The site on this Paenibacillus acyl carrier protein poses a problem of mixed chemistry. Exposed isoleucine, leucine and valine side chains lie beside several carboxylates, a lysine and a few neutral polar groups, so a minibinder has to meet nonpolar and well-hydrated surfaces within a small area. All structures and binding effects described here are computed predictions, and experiments might give different answers.

The target sequence is MTNEIEKQFIDMLHKELPGIEIEISMETNLIQAGVNSISFIKLVILIENEFNISFDEERLDISYFPTIKDIVGYIESELNKNNSLEKKNG

The starting binder sequence is SPAERAKRDPPLAVEAGKIKDKYNAGNDGERARLVAQFTPEQLHELISVIERKLVKAGDDSDALTELRAIKKVLLRMLRALRRKLRAEAAQ

A model of the two together, with the target as the first chain:
């Protein structure tokens, strides 16, 4: 469920990025949450570990994810792919 | 400092362009070996240089295209390096 993924993502952000000074919502711009191009790669690795997914190489630029809603939607999409791929592989 | 960046950025920007060309020309093994030559801090510095140049490029379409291609490769390399380091730490 998107709500479960949203909660997990926000909890991860607070745990891993304690310097966030603004309130976090699905409409929050990632740059406003304290993420730049370099720290976005750190965030990618955190997401991959937390959700057990692998980011598409074409999706490594923060410009693809204007808001937290966009990144949460991407996480959900990748989780659905993993379920299909995992089932086919074994 | 701004003055130190003005002296350091031009040769680092040239290096970043050469890295992008080498990465794009290589096979998977050559790319992995290239990535392994860097620390995250070295890639951070190169990315920062490219982003400063992107800001200064304004509406120069050719410069923007080249700088974005370089940034894309550097970000791929940084992600690959951090994945490798994470996997090694887990062993």

The binder approaches with its third and fourth helices. On helix 3, His44 rests against target Ile38 and Glu51 hydrogen-bonds to target Ser37. Helix 4 places Leu75 and Leu78 against target Ile41, while its lysines and arginines pair with target Glu48, Glu58 and Asp61. Each step mutates the working design, the best sequence so far, and is judged against it.

The first step combines Ser48Trp, Leu75Tyr and Arg79Val, and is predicted to impair binding severely. Binder Ser48 originally grazes target Ile38, Leu75 covers target Ile41 and Leu60, and Arg79 makes polar contacts with target Glu48, Ser54 and the Phe55 backbone. The variant cannot be placed reliably on the target. Crowding by two aromatic rings and the loss of the arginine are both plausible causes.

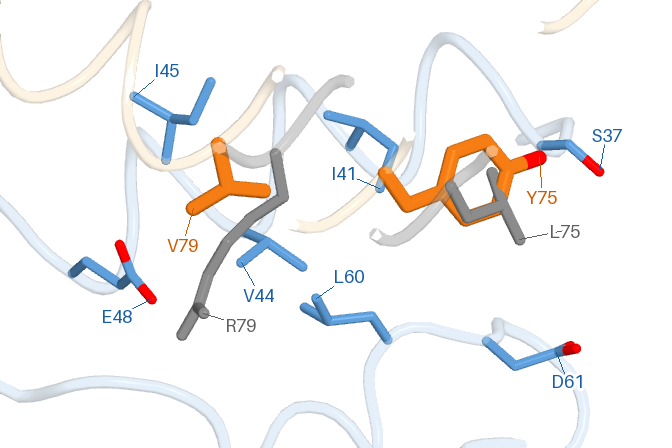
Arg79Val and Leu75Tyr are shown near target Ile41, Glu48 and Leu60, with old side chains in gray, new ones in orange and target residues in blue. Dashes in these pictures mark polar contacts in a single prediction; only those that persist from model to model count as bonds in the text.

Arg79Leu, on helix 4, is predicted to improve binding. The arginine's salt bridge to target Glu48 and its hydrogen bonds give way to leucine packing against target Ile41, Val44, Ile45 and Leu60, a cluster that probably suits a hydrocarbon better than a charge. Binder Arg86 takes over target Glu48, and Arg83 reaches target Glu57 and the Phe55 backbone, although Lys71 loses target Asp61. Leu79 is carried into the working design.

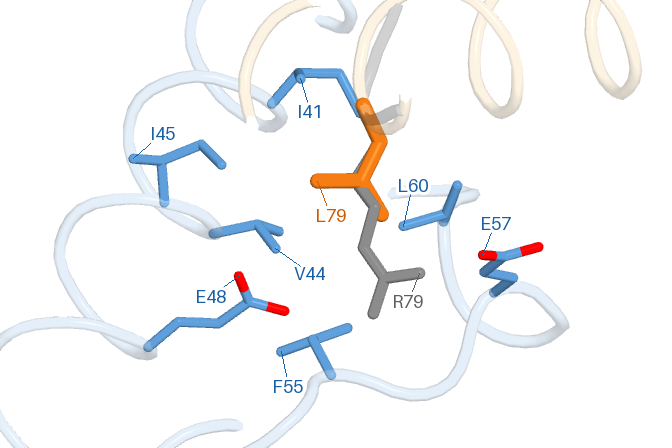
Arg79Leu is shown among target Ile41, Val44, Ile45, Glu48 and Leu60.

With Lys71Gly, binding is predicted to be greatly impaired. The lysine hydrogen-bonds to target Ser37 in the working design, and the variant has no dependable bound arrangement. Glycine removes that bond and may also loosen helix 4, which bears most of the interface.

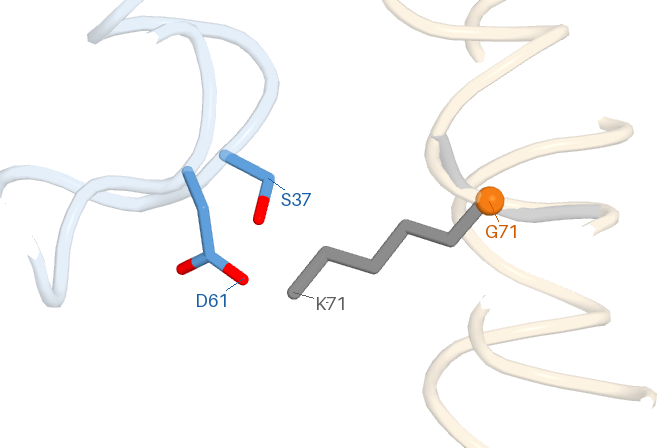
Lys71Gly is overlaid on the working design's pose near target Ser37 and Asp61.

Arg86Met, further along the same helix, is predicted to impair binding strongly. Methionine touches target Ile45 but gives up the arginine's salt bridge to target Glu48 and hydrogen bond to target Asn49. With leucine at binder position 79, the new nonpolar contact seems a poor exchange for these polar ones.

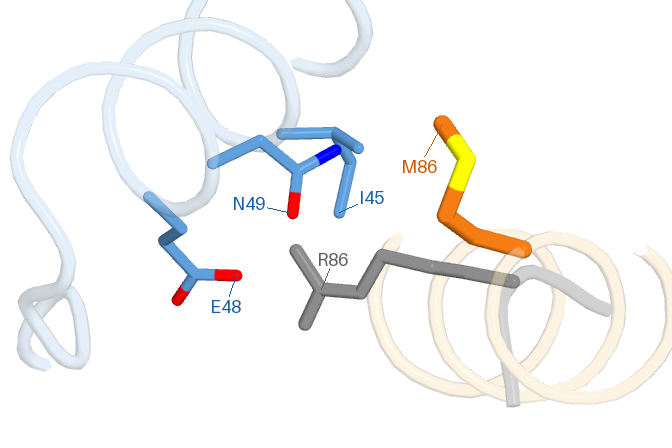
Arg86Met is shown beside target Ile45, Glu48 and Asn49.

Together, Phe38Tyr, Ile47Leu and Leu75Tyr are predicted to impair binding sharply. Binder Phe38 lies in a loop without lasting target contact, whereas Ile47 meets target Ile38 and Leu75 fits against target Ser37, Ile41 and Leu60. No trustworthy complex emerges. Tyr75 is shared with the first step, which suggests that its ring fits poorly, but neither variant isolates it.

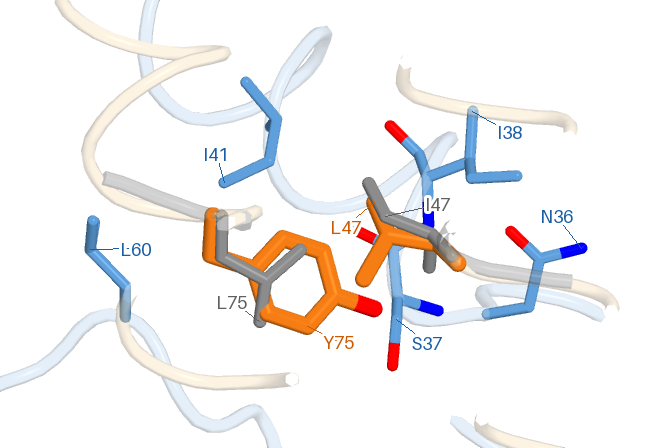
Leu75Tyr and Ile47Leu are superimposed on the working design's pose near target Ile38, Ile41 and Leu60.

The combination of Glu30Gln, Val55Lys and Arg86Met is predicted to impair binding greatly. Binder positions 30 and 55 make no persistent target contact before or after mutation. Met86 again trades target Glu48 and Asn49 for Ile45, while Lys71 regains target Asp61 and Arg83 loses the target Phe55 backbone. Given its effect alone, Arg86Met could account for the result.

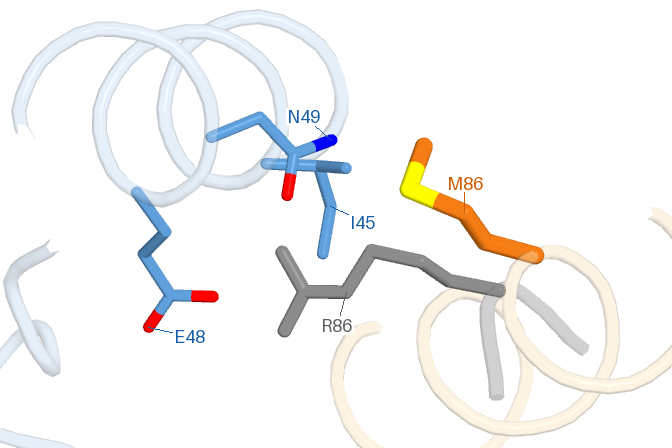
The Arg86Met mutation of this variant is drawn with target Ile45, Glu48 and Asn49.

For His44Lys, Arg76His and Leu78Ile, the prediction is severely impaired binding. His44 and Leu78 normally contact target Ile38 and Ile41, respectively, and Arg76 bridges target Glu57 and Glu58. A shorter, mostly neutral histidine would struggle to keep those salt bridges, but the variant's placement is too uncertain to say which contacts survive.

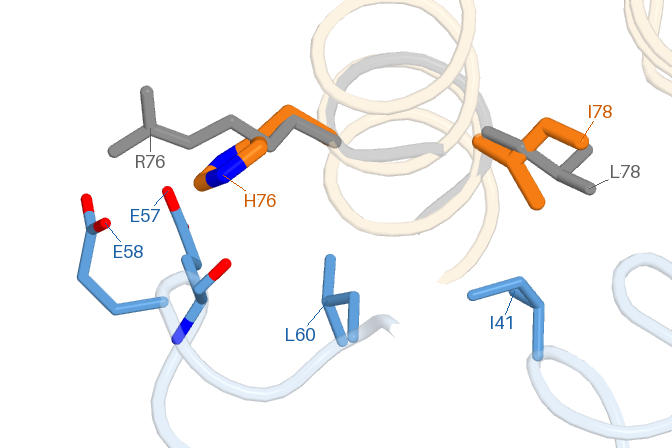
Arg76His and Leu78Ile are laid onto the working design's pose beside target Ile41, Glu57, Glu58 and Leu60.

Arg86His is predicted to impair binding by a wide margin. Histidine keeps a hydrogen bond to target Asn49 and lies against target Ile45, but the salt bridge to target Glu48 disappears. Methionine loses the same bridge, pointing to it as the arginine's main contribution in this background.

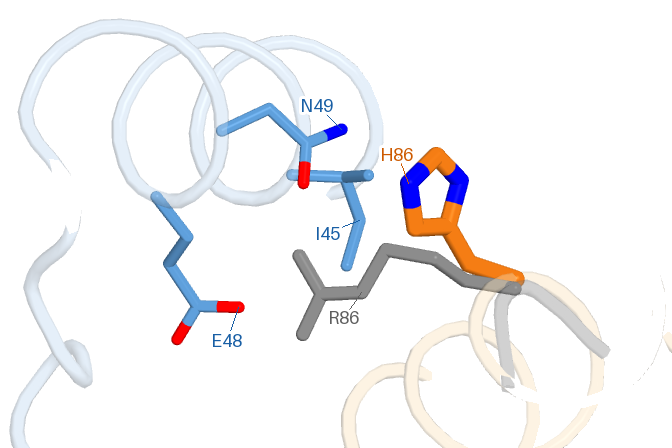
Arg86His is shown with target Ile45, Glu48 and Asn49.

On helix 3, His44Leu is predicted to impair binding heavily. Histidine leans on target Ile38, and the leucine variant yields no reliable complex. Leucine would ordinarily suit an isoleucine neighbour, so the contacts do not explain this result.

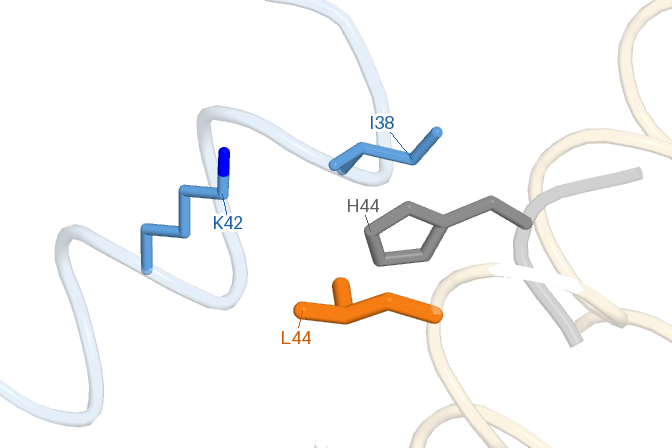
His44Leu is shown near target Ile38 and Lys42.

A step joining His44Asn, Lys72Ile and Arg86Met is predicted to impair binding strongly. Asn44 stays against target Ile38, Ile72 replaces a salt bridge to target Glu58 with packing against target Leu60, and Met86 leaves target Glu48 and Asn49 for Ile45. Gains elsewhere, including a bridge from Lys71 to target Asp61, apparently do not offset the lost polar contacts.

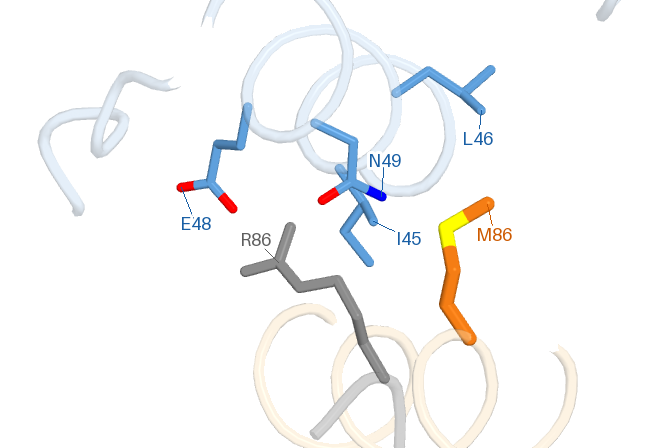
Arg86Met is drawn beside target Ile45, Leu46, Glu48 and Asn49.

A step joining Leu79Tyr, Arg82Leu and Arg86Met is predicted to improve binding. Tyr79 retains contact with target Ile41, Ile45 and Leu60 and adds a hydrogen bond to target Glu48. Where Arg82 touches target Ile45, Leu82 covers target Ile38, Ile41 and Lys42. Met86 gives up the arginine's polar contacts and spreads over target Lys42, Ile45 and Leu46. Elsewhere, His44 gains target Asn36 and Lys71 recovers target Asp61, while Glu51 releases target Ser37 and Arg76 loses target Glu58 and Leu60.

One reading is that tyrosine supplies a partner for target Glu48, freeing binder position 86 to join a broader nonpolar surface. Removing two arginines near target Lys42 may also help. No single mutation can be credited, and all three enter the working design.

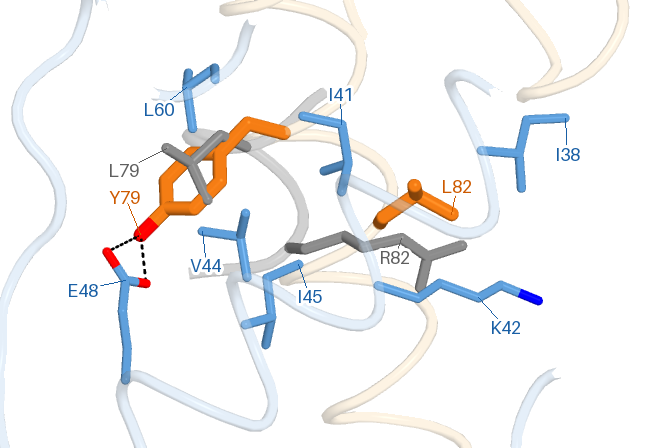
Leu79Tyr and Arg82Leu are shown with target Ile38, Ile41, Lys42, Ile45, Glu48 and Leu60.

Introducing Ile47Thr, Leu75Tyr and Leu78Lys is predicted to impair binding greatly. Thr47 loses the isoleucine's contact with target Ser37, while Tyr75 keeps the leucine's partners, target Leu60 and Asp61. Lys78 hydrogen-bonds to target Ser37 and still touches target Ile41, but no longer covers target Ile38. A charge beside these isoleucines is probably costly, though the other mutations may contribute.

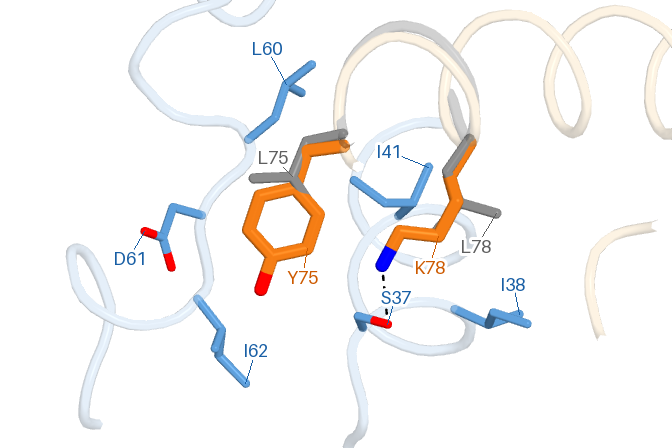
Leu75Tyr and Leu78Lys are shown near target Ser37, Ile38, Ile41, Leu60 and Asp61.

Lys18Arg is predicted to leave binding essentially unchanged. This helix 1 position keeps its charge and has no sustained target contact with either side chain. The working design retains lysine.

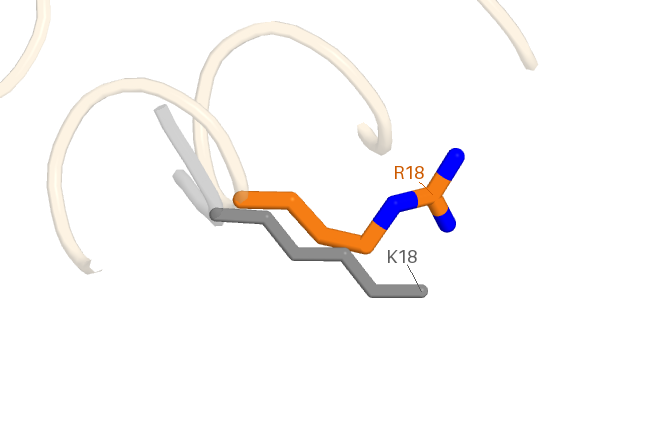
Lys18Arg is shown with no target residue close enough to draw.

Predicted binding is about the same with Arg83Lys. In the present working design, Arg83 simply rests on target Ile45, and lysine only brushes it. The contact appears peripheral, and the mutation is not carried forward.

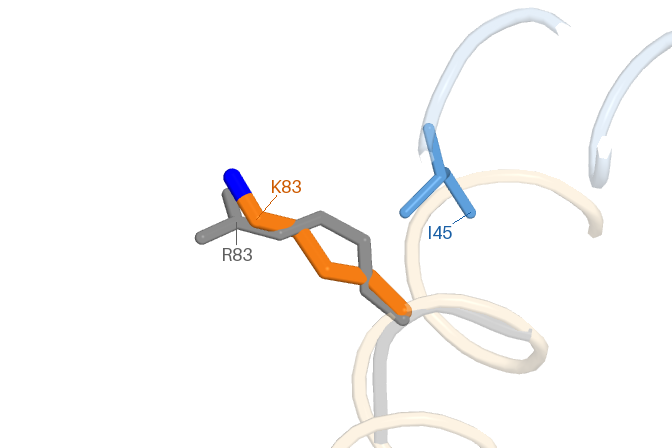
Arg83Lys is shown next to target Ile45.

Leu75Lys is predicted to impair binding severely. Leucine's packing against target Leu60 and Asp61 is replaced by a hydrogen bond to the backbone of the former and a salt bridge to the latter. These bonds look attractive, but probably fail to repay the lost packing and the cost of stripping water from an ammonium group.

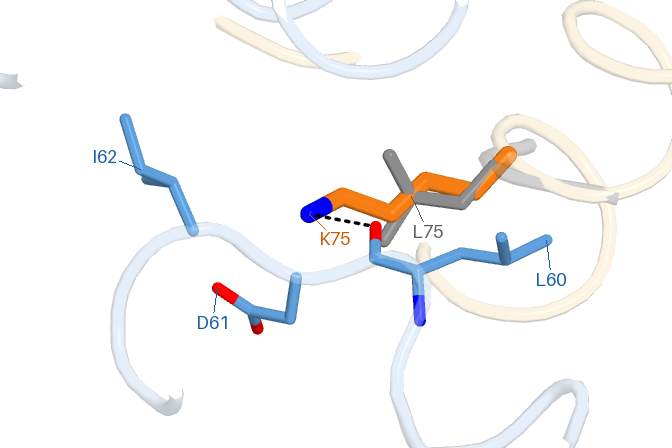
Leu75Lys is shown with target Leu60, Asp61 and Ile62.

His44Leu, applied to the current working design, is predicted to make little difference to binding. Histidine contacts target Asn36 and Ile38, and leucine contacts target Ser37 and Ile38. The contrast with the earlier result suggests that the remodelled helix 4, which now also covers target Ile38, makes the binder less dependent on this position. His44 stays.

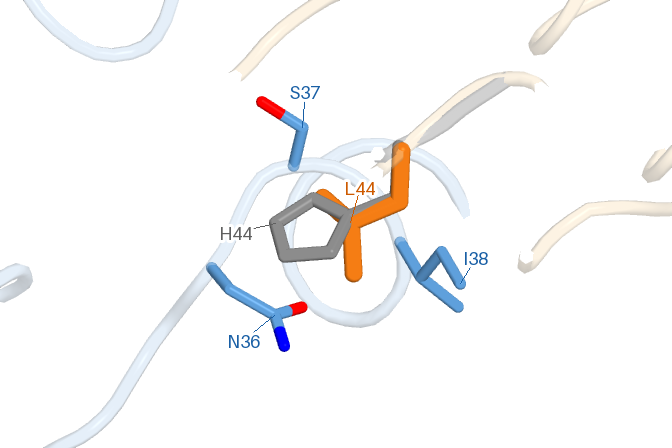
His44Leu is shown beside target Asn36, Ser37 and Ile38.

Glu41Gln has no appreciable predicted effect on binding. Either side chain on helix 3 only skims target Ile38, so the charge seems to matter little, and the working design keeps glutamate.

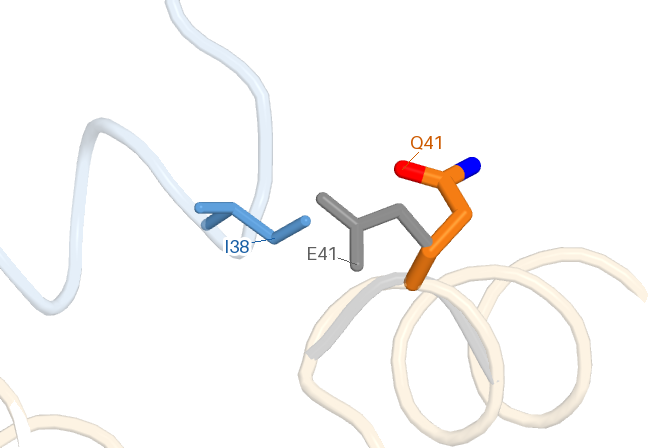
Glu41Gln is shown near target Ile38.

Pro40Tyr, Arg76His and Tyr79Ile together are predicted to impair binding sharply. Pro40 sits against target Ile38, which Tyr40 hardly reaches. His76 still touches target Glu57 but loses the salt bridge. Ile79 contacts target Ile41, Val44, Ile45 and Leu60, as leucine does, without tyrosine's hydrogen bond to target Glu48. That bond may matter more with binder Arg86 gone, but its effect cannot be separated from the other changes, which include the loss of Leu75's contact with target Leu60.

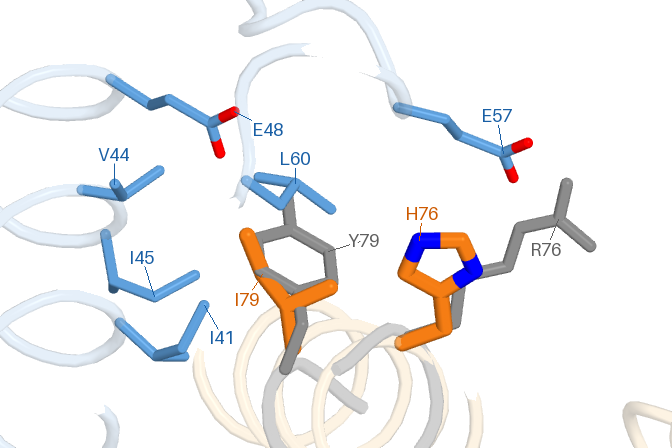
Tyr79Ile and Arg76His are shown among target Ile41, Val44, Ile45, Glu48, Glu57 and Leu60.

The best design overall carries Arg79Tyr, Arg82Leu and Arg86Met relative to the start. It is predicted to bind far better than the starting sequence, and its interface is modelled with confidence.

Its sequence is SPAERAKRDPPLAVEAGKIKDKYNAGNDGERARLVAQFTPEQLHELISVIERKLVKAGDDSDALTELRAIKKVLLRMLYALLRKLMAEAAQ

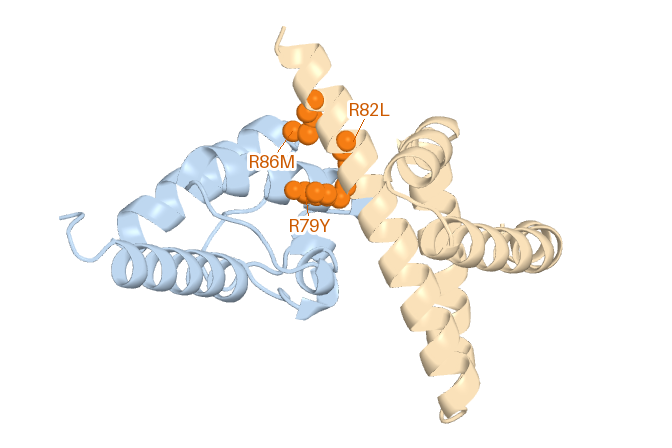
The whole final complex is shown with the target in pale blue, the binder in pale orange and the side chains that differ from the start as orange spheres.

The predictions favor a continuous nonpolar face on binder helix 4, formed by Leu75, Leu78, Tyr79, Leu82 and Met86, over target Ile38, Ile41, Ile45, Leu46 and Leu60. They also favor keeping a polar partner for target Glu48, either Arg86 when position 79 is leucine, or the Tyr79 hydroxyl in the company of Leu82 and Met86. Beside this face, the long basic side chains of binder Lys71, Lys72 and Arg76 pair with target Asp61, Glu58 and Glu57, respectively. On helix 3, Pro40, His44 and Ile47 cover target Asn36 to Ile38, with leucine tolerated at position 44 only in the final background. Binder positions 18, 41 and 83 accept conservative mutations.

The predictions disfavor lysine at binder position 75, glycine at 71, and removal of Arg86 without another side chain taking up its contact with target Glu48. Tyrosine at 75, histidine at 76 and lysine at 78 also warrant caution, although that evidence comes only from combined mutations.